Interviewer: The target is the antitoxin SocA-like Panacea domain-containing protein from Corynebacterium: MKTFTAREIAEWFVSWAEEMEDADLTPLKLQKLLYYAKGAFLRASGGVPLFSDRMEAWAHGPVVVELYHQLKGCGRNAIDPDTFVSDEFCWDDFRDVEEVLIETWQKYGPYSAWALRNKTHTESPWLKNFNADERAIEISDADLKEYFC

The starting minibinder is: DEEEEIEMFLDEFKWLLEALQEEIKKNIGSGALEELKQEFEKLKQDFLEAQKKYGHPAMEEFYNEYFNQ

Co-folded model of the target and the binder:
């Protein structure tokens, strides 16, 4: 099974949102979709991580840190697929994970970014790791397995 | 580094405020609107507390741009 980066999974969601003509995919919403997709894949695969990129508990929910840095250059509104999605993007690369990604989109895509942020604040991966005084506490694969599996 | 930490904090707050403003816009005329306005005021107070703690000029600029009318 191919190992993905968080960036590759994010490109899938941005491309999928464009295909579905959904103009509502912001950086905050994309971050939450990655969180739920990783949890869903851990469950579906029996513990194989969708990506290994570091995830942290921030004030506004789980954040993939590398993706945050990459999104700073894309602006603050809906993500532009033409600038974010690489020319190398290929749907076939995701064949082993696409069912989980589609299911994640179907389940969580209807929520607003604000609603998803609030939802993550009731879930243990964020709750056990968030500290207002000590930023950047990692949300581990074990934390995600405990909640999603 | 305190400078990078403040930048990340401000980016985080910007994303959150934008998400909340969109939520308010979608809920004009609904029963959820008043609760969302209270959430906005709470975020403003949270920001003011952080501003007291850090005191960085970039935070004053952010406040004037997003909260001060």
């Amino acid at each position: 099974m191919k190992t993905f980066t968080a960036r590759e999974i994010a490109e899938w969601f941005v491309s999928w949102a464009e295909e579905m003509e959904d103009a509502d995919l912001t950086p905050l919403k994309l971050q939450k979709l990655l969180y739920y997709a990783k949890g869903a894949f851990l469950r579906a695969s029996g513990g194989v991580p969708l990506f290994s990129d570091r995830m942290e508990a921030w004030a506004h929910g789980p954040v993939v840190v590398e993706l945050y840095h990459q999104l700073k250059g894309c602006g603050r509104n809906a993500i532009d697929p033409d600038t974010f999605v690489s020319d190398e993007f290929c749907w076939d690369d995701f064949r082993d994970v696409e069912e989980v990604l589609i299911e994640t989109w179907q389940k969580y895509g209807p929520y607003s970014a604000w609603a998803l942020r609030n939802k993550t604040h009731t879930e243990s991966p964020w709750l056990k790791n968030f500290n207002a005084d000590e930023r950047a506490i990692e949300i581990s694969d074990a934390d995600l397995k405990e909640y999603f599996c | 580094d305190e400078e990078e930490e403040i930048e990340m904090f401000l980016d985080e707050f910007k994303w959150l405020l934008e998400a909340l403003q969109e939520e308010i816009k979608k809920n004009i005329g609904s029963g959820a609107l008043e609760e969302l306005k209270q959430e906005f005021e709470k975020l403003k107070q949270d920001f003011l507390e952080a501003q007291k703690k850090y005191g960085h000029p970039a935070m004053e600029e952010f406040y004037n741009e997003y909260f001060n009318q």

Designer: All structures and outcomes here are computed rather than measured, with each effect drawn from comparing predicted interfaces.

Interviewer: What happens with glycine in place of the binder's Asp11?

Designer: The predicted stability of the complex is about the same, so the change is not kept. Asp11 hydrogen-bonds to the target's Tyr68 and rests against it, whereas glycine only grazes it. The binder's Trp15 gains contact with the target's Leu71, which may offset the loss.

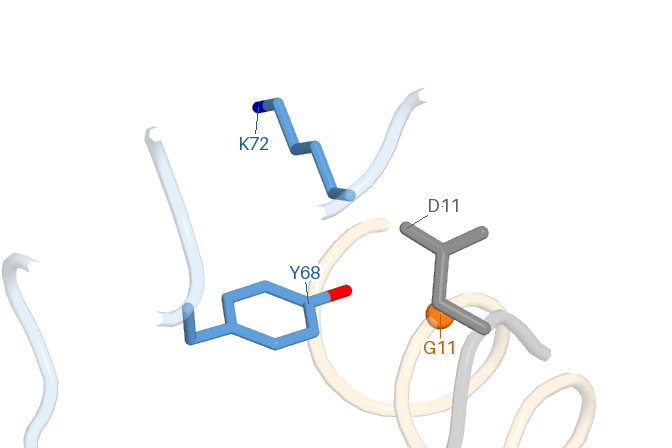
Glycine in place of Asp11 near the target's Tyr68 and Lys72, with the old side chain gray, the new one orange and target residues blue. Dashes in these pictures mark polar contacts in a single prediction; the description keeps to bonds found in a majority of the models.

Interviewer: And valine in place of Glu12, with isoleucine in place of Trp15?

Designer: That mutant is predicted to destabilize the complex greatly, and is dropped. Glu12 hydrogen-bonds to the target's backbone at Ala59 and His60 and pairs with its Arg135, while Trp15 lies against its Pro27 and Tyr68. The replacements remove a charge and a broad ring. No reliable binding arrangement emerges, and I cannot separate their effects.

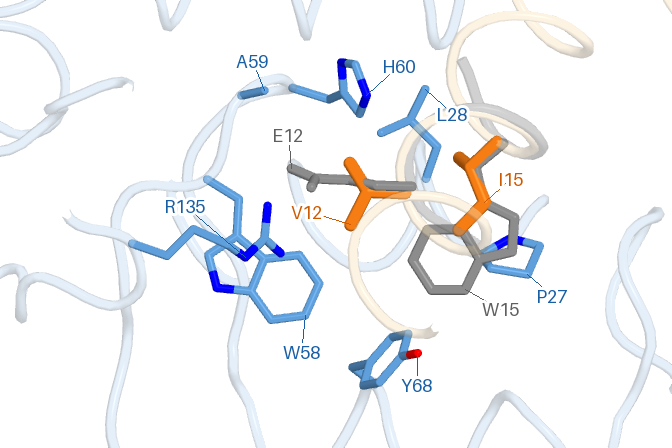
Valine at 12 and isoleucine at 15, overlaid on the earlier pose near the target's Pro27, His60, Tyr68 and Arg135.

Interviewer: What about asparagine in place of Glu23?

Designer: Strong destabilization is predicted, so we keep glutamate. It hydrogen-bonds to the target's Ser112 and leans on its Trp114. The mutant's placement is uncertain, but shorter, uncharged asparagine may be unable to do both jobs.

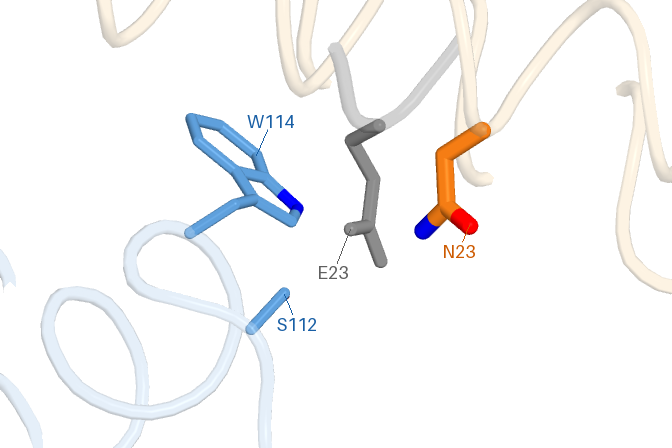
Asparagine in place of Glu23, with the target's Ser112 and Trp114.

Interviewer: Suppose we put alanine in place of Glu18 and glutamine in place of Glu39.

Designer: Predicted stability hardly moves, and neither is adopted. Alanine still touches the target's Arg76 but loses the salt bridge to it, while the binder's Trp15 gains contact there. Gln39, on the binder's second helix, stays against the target's Trp114 and adds a hydrogen bond to it. Gains and losses may cancel.

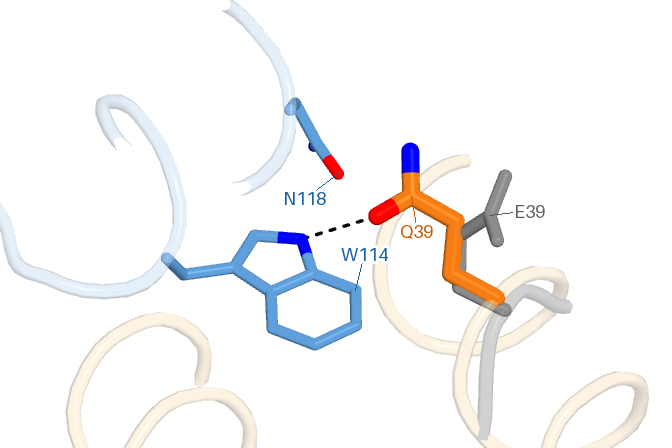
Glutamine in place of Glu39, with the target's Trp114 and Asn118.

Interviewer: How about tyrosine in place of both Leu16 and Glu23?

Designer: The pair is predicted to destabilize the complex and is set aside. Leu16 nestles against the target's His60, Trp114 and Arg117, where a ring might be too bulky, and the other change removes the carboxylate that bonds to the target's Ser112. With no dependable pose, either could be responsible.

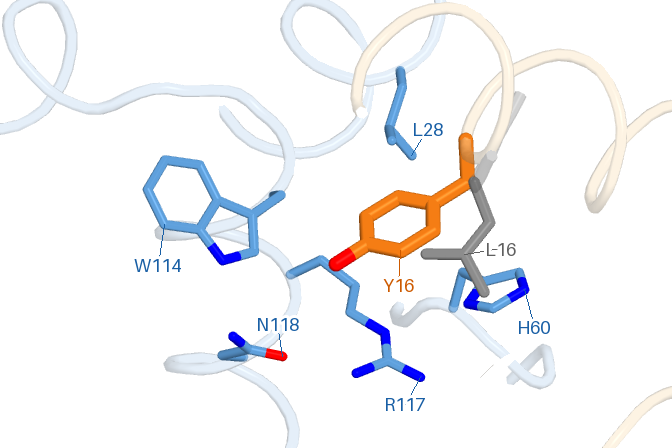
Tyrosine in place of Leu16, with the target's His60, Trp114 and Arg117.

Interviewer: What does leucine in place of Glu39 do?

Designer: It is predicted to destabilize the complex severely, so it is discarded. A greasy side chain might seem a natural partner for the target's Trp114, which Glu39 lies against, yet the binder no longer settles convincingly. I infer that a polar tip matters here.

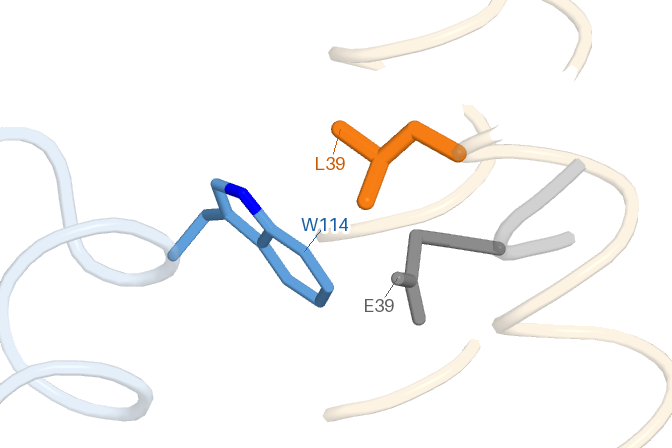
Leucine in place of Glu39, beside the target's Trp114.

Interviewer: And threonine in place of Leu16, with lysine in place of Leu20?

Designer: We leave those behind, as the complex is predicted to be far less stable. Both leucines touch the target's Trp114. Threonine is a weaker helix former, and lysine brings charge to a hydrophobic contact. Either might hurt, but the modelled position is too uncertain to say.

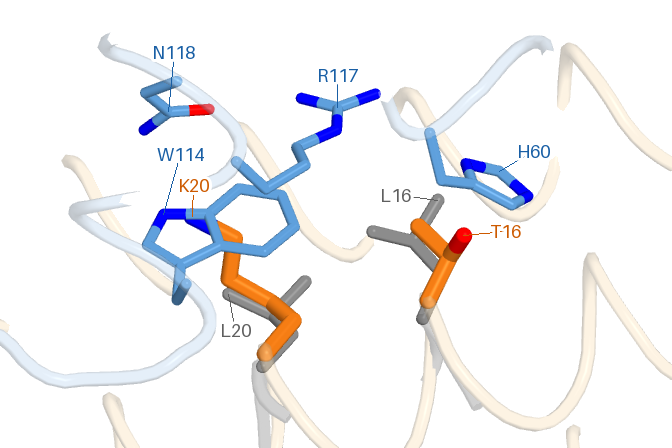
Threonine at 16 and lysine at 20, overlaid on the earlier pose near the target's His60, Trp114 and Arg117.

Interviewer: What about glutamine in place of Glu23?

Designer: This is predicted to destabilize the complex, though less than asparagine, and is not kept. No trustworthy pose emerges. Glutamine has glutamate's reach without its charge, so length alone seems insufficient beside the target's Ser112 and Trp114.

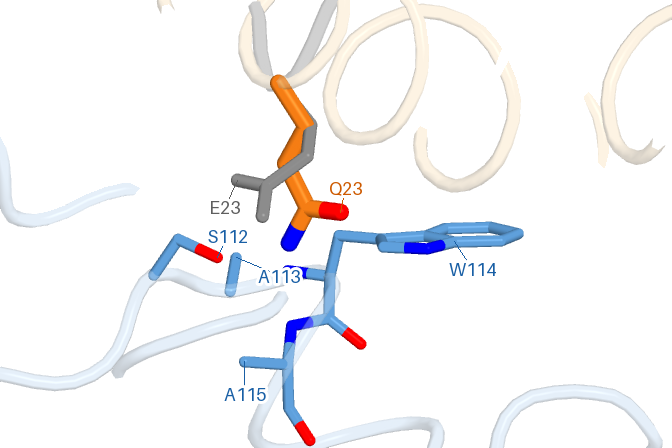
Glutamine in place of Glu23, overlaid on the earlier pose near the target's Ser112 and Trp114.

Interviewer: Take isoleucine in place of Met8 and methionine in place of Glu23.

Designer: Together they are predicted to destabilize the complex, and we stay with the starting design. Flexible Met8 fits against the target's Trp58 and Tyr68, and isoleucine is stiffer. Methionine at 23 cannot reproduce glutamate's hydrogen bond to the target's Ser112. The docking is unclear, as is each change's share.

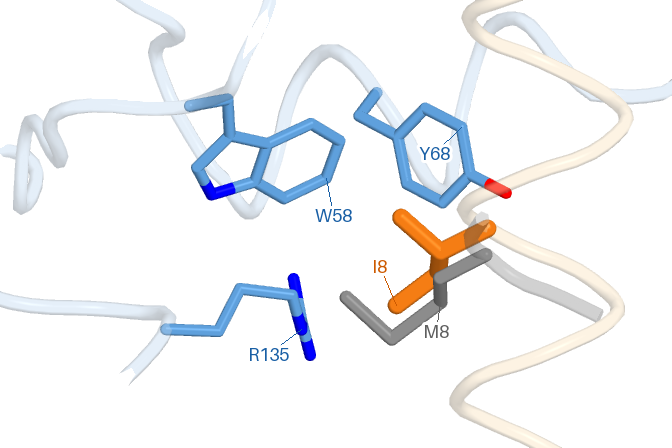
Isoleucine in place of Met8, with the target's Trp58 and Tyr68.

Interviewer: What happens with aspartate in place of Glu12?

Designer: It is predicted to stabilize the complex, making this the best design so far. Aspartate keeps the contacts with the target's Trp58, Ala59 and His60, backbone hydrogen bonds included, but gives up the salt bridge to its Arg135. The binder's Leu16 now reaches the target's Ala59. A shorter side chain may let the helix sit more snugly.

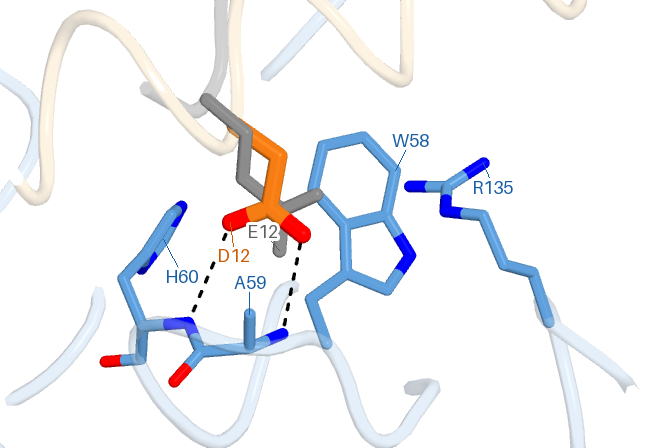
Aspartate in place of Glu12, with the target's Trp58, Ala59, His60 and Arg135.

Interviewer: On that design, what about valine in place of Phe13 and glycine in place of Lys14?

Designer: The mutant is predicted to stabilize the complex substantially, and becomes the best design so far. Phe13 has no consistent target contact, and valine just brushes the target's His60. Lys14 skims the target's Arg76, whereas Gly14 hydrogen-bonds to it through the backbone. The binder's Trp15 gains the target's Arg76 and its Ala19 gains Ala113, while some contacts with the target's Ala59 and His60 fade. Removing a long, positive side chain may let the arginine approach, though valine could contribute too.

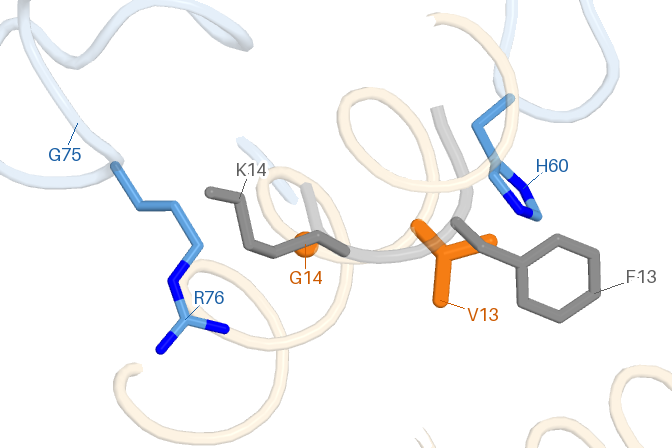
Valine at 13 and glycine at 14, with the target's His60, Gly75 and Arg76.

Interviewer: Now glutamine in place of Glu39, on its own?

Designer: Here it is predicted to destabilize the complex, so Glu39 stays. Glutamine still lies against the target's Trp114. Elsewhere, the binder's Asp11 gains a salt bridge to the target's Arg76, and its Glu5 loses one to Arg135. These shifts don't clearly explain the result, and the earlier, neutral mutant had a different background and a second change.

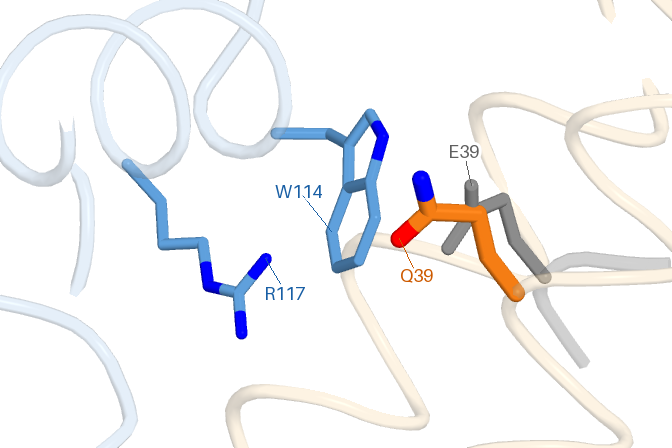
Glutamine in place of Glu39, with the target's Trp114 and Arg117.

Interviewer: And that same change with isoleucine in place of Met8?

Designer: The predicted destabilization is large, and both are dropped. Since the drop exceeds that with Gln39 alone, isoleucine probably adds a cost. It still touches the target's Trp58 and Tyr68, and the binder even gains contacts elsewhere, so the contacts don't account for it.

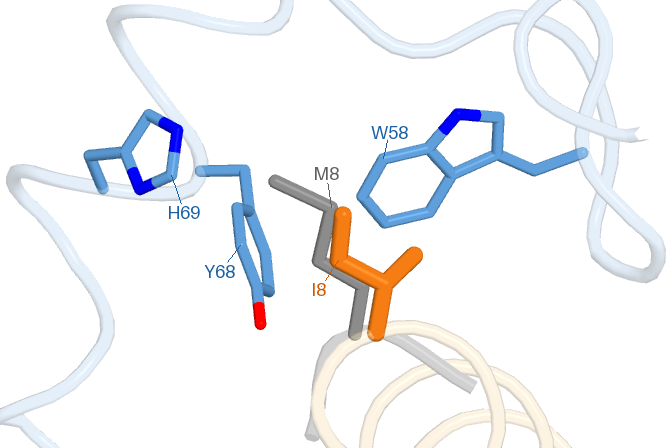
Isoleucine in place of Met8, with the target's Trp58, Tyr68 and His69.

Interviewer: What about tryptophan in place of Asp11 and aspartate in place of Leu17?

Designer: They are predicted to destabilize the complex sharply and are not carried forward. Tryptophan may crowd the target's Tyr68, Asp11's hydrogen-bond partner. Leu17 only grazes the target's Arg76, but aspartate could weaken the binder's helix. Without a credible pose, both explanations remain guesses.

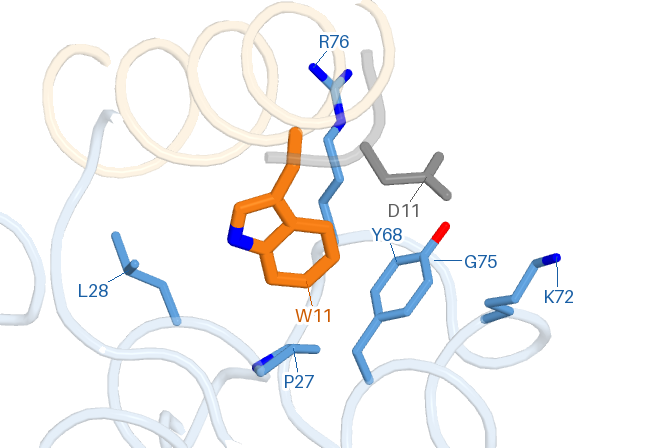
Tryptophan in place of Asp11, overlaid on the earlier pose near the target's Tyr68, Lys72 and Arg76.

Interviewer: How does leucine in place of Glu18 fare, with glutamine in place of Lys26?

Designer: A much less stable complex is predicted, so neither stays. Leucine touches the target's Arg76 as glutamate does, and glutamine loses Lys26's faint contact with the target's Ser112. Such small differences explain little. Lost charges may matter, although alanine at 18 is tolerated in an earlier pairing.

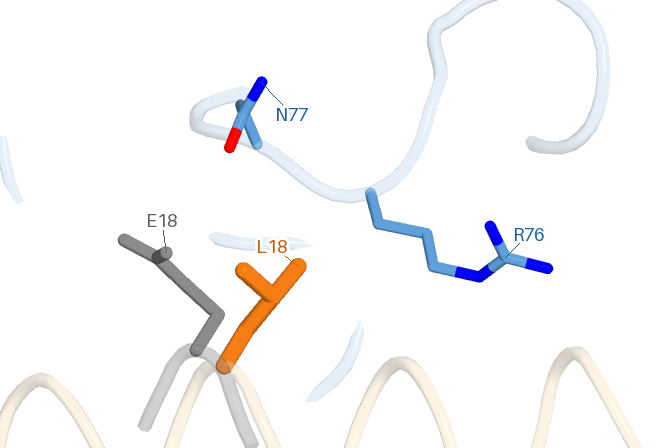
Leucine in place of Glu18, with the target's Arg76 and Asn77.

Interviewer: And arginine in place of Glu4, with glutamate in place of Leu20?

Designer: This mutant is predicted to destabilize the complex heavily, and is rejected. It has no well-defined placement. Glu4 is peripheral, just reaching the target's His69, while Leu20 sits against its Trp114. I suspect a charge suits position 20 poorly, as with lysine, but neither change there comes alone.

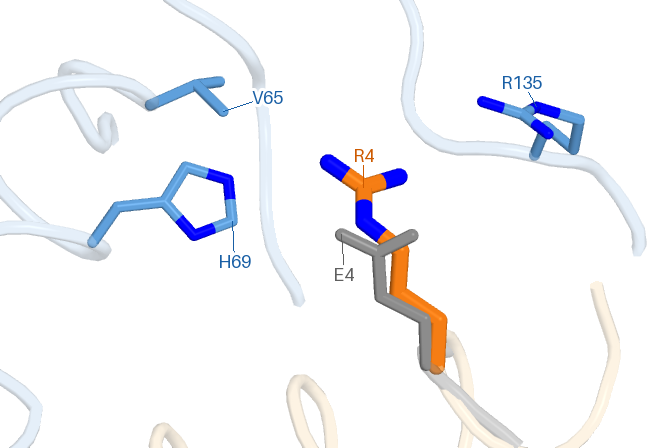
Arginine in place of Glu4, overlaid on the earlier pose near the target's Val65, His69 and Arg135.

Interviewer: What happens with valine in place of Gly14?

Designer: It is predicted to destabilize the complex greatly, so glycine remains. Valine presses against the target's Arg76, and the backbone hydrogen bond disappears. The binder's Leu16 also loses the target's Trp114, despite new contacts around its Ala59 and His60. A side chain here seems to obstruct close approach, which fits the earlier gain when lysine is removed.

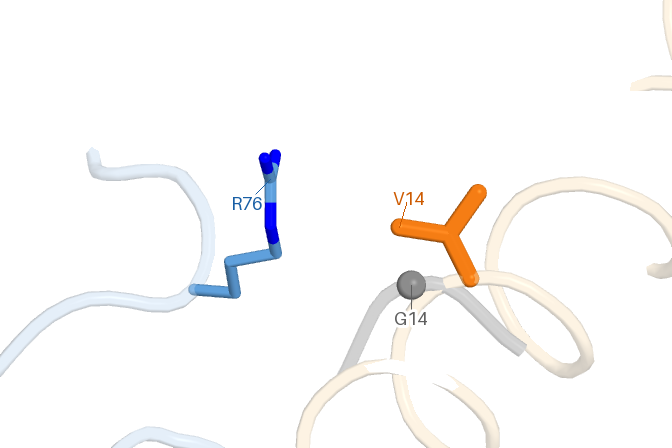
Valine in place of Gly14, beside the target's Arg76.

Interviewer: What about threonine in place of Asp12 and alanine in place of Leu16?

Designer: The pair is predicted to stabilize the complex, giving a new best design so far. Threonine keeps the target's Trp58 but loses His60 and the backbone hydrogen bond there. Alanine keeps the target's His60 but leaves its Trp114 and Arg117. Meanwhile, the binder's Glu39 gains hydrogen bonds to the target's Trp114 and Asn118, and its Trp15 reaches the target's Leu71. Trimming may let the binder reseat, though I cannot credit either change alone.

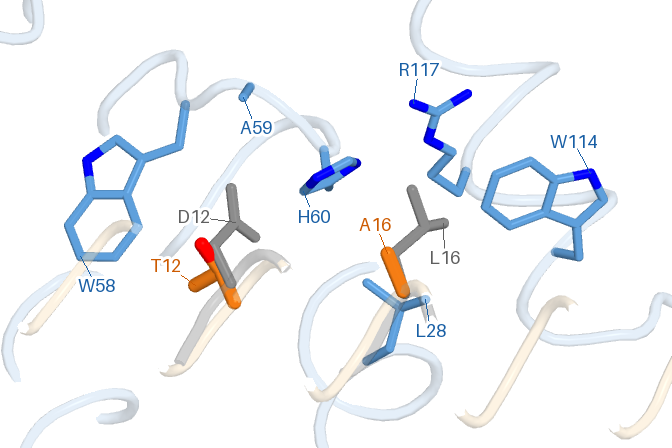
Threonine at 12 and alanine at 16, with the target's Trp58, His60, Trp114 and Arg117.

Interviewer: And methionine in place of Trp15, with phenylalanine in place of Ala19?

Designer: Those are predicted to destabilize the complex drastically and are not kept. Trp15 spans the target's Pro27, Leu28, Gln31, Tyr68, Leu71 and Arg76, a surface slender methionine is unlikely to cover. Ala19 tucks against the target's Ala113 and Trp114, where a ring may not fit. No convincing pose remains to distinguish these explanations.

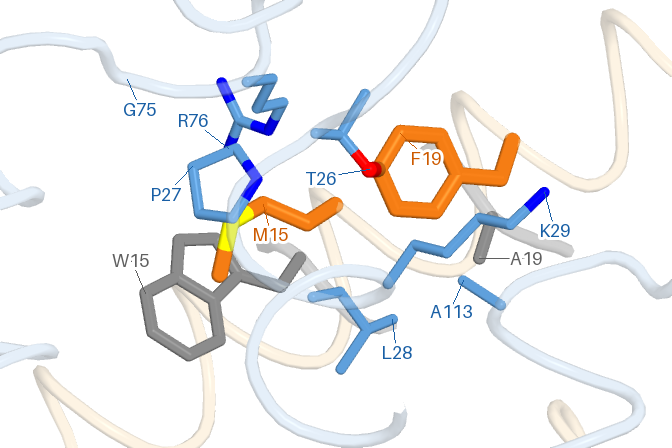
Methionine at 15 and phenylalanine at 19, with the target's Pro27, Leu28, Arg76 and Ala113.

Interviewer: Which design is best overall?

Designer: The one carrying Thr12, Val13, Gly14 and Ala16. It is predicted to form a far more stable complex than the start, with a confidently modelled interface: DEEEEIEMFLDTVGWALEALQEEIKKNIGSGALEELKQEFEKLKQDFLEAQKKYGHPAMEEFYNEYFNQ

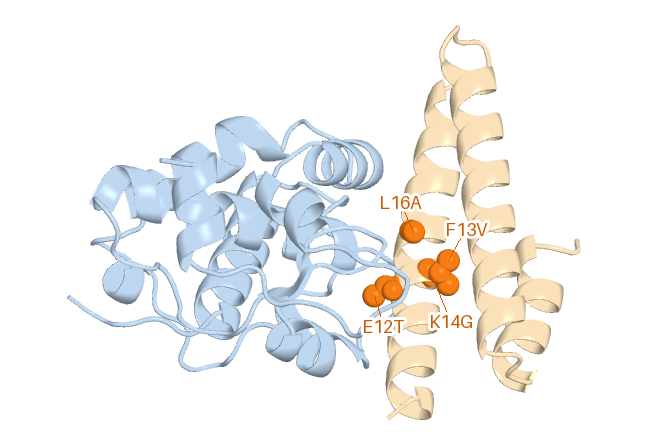
The final complex, with the target pale blue, the binder pale orange and side chains that differ from the start as orange spheres.

Interviewer: What does this target want from a binder?

Designer: The predictions favor a first helix with a broad aromatic residue, Trp15, against the target's Pro27, Leu28 and Tyr68, and flexible Met8 against its Trp58 and Tyr68. Around the tryptophan they favor compact residues: glycine at 14, leaving room for the target's Arg76, threonine at 12 paired with alanine at 16, and alanine at 19.

The target's Trp114 appears to want both hydrophobic and polar neighbors. The binder's Leu20 supplies the first, while its Glu23 and Glu39 lie against the ring and hydrogen-bond to the target's Ser112 and Asn118, respectively. At the edges, the binder's Glu7 and Lys26 pair with the target's Lys72 and Asp24, though their importance is never isolated.

The clearest predicted things to avoid are replacing Glu23, even with an amide, putting leucine or glutamine at 39, and filling position 14 with valine. Paired changes also caution against isoleucine at 8, shrinking Trp15, enlarging Ala19 and placing a charge at 20.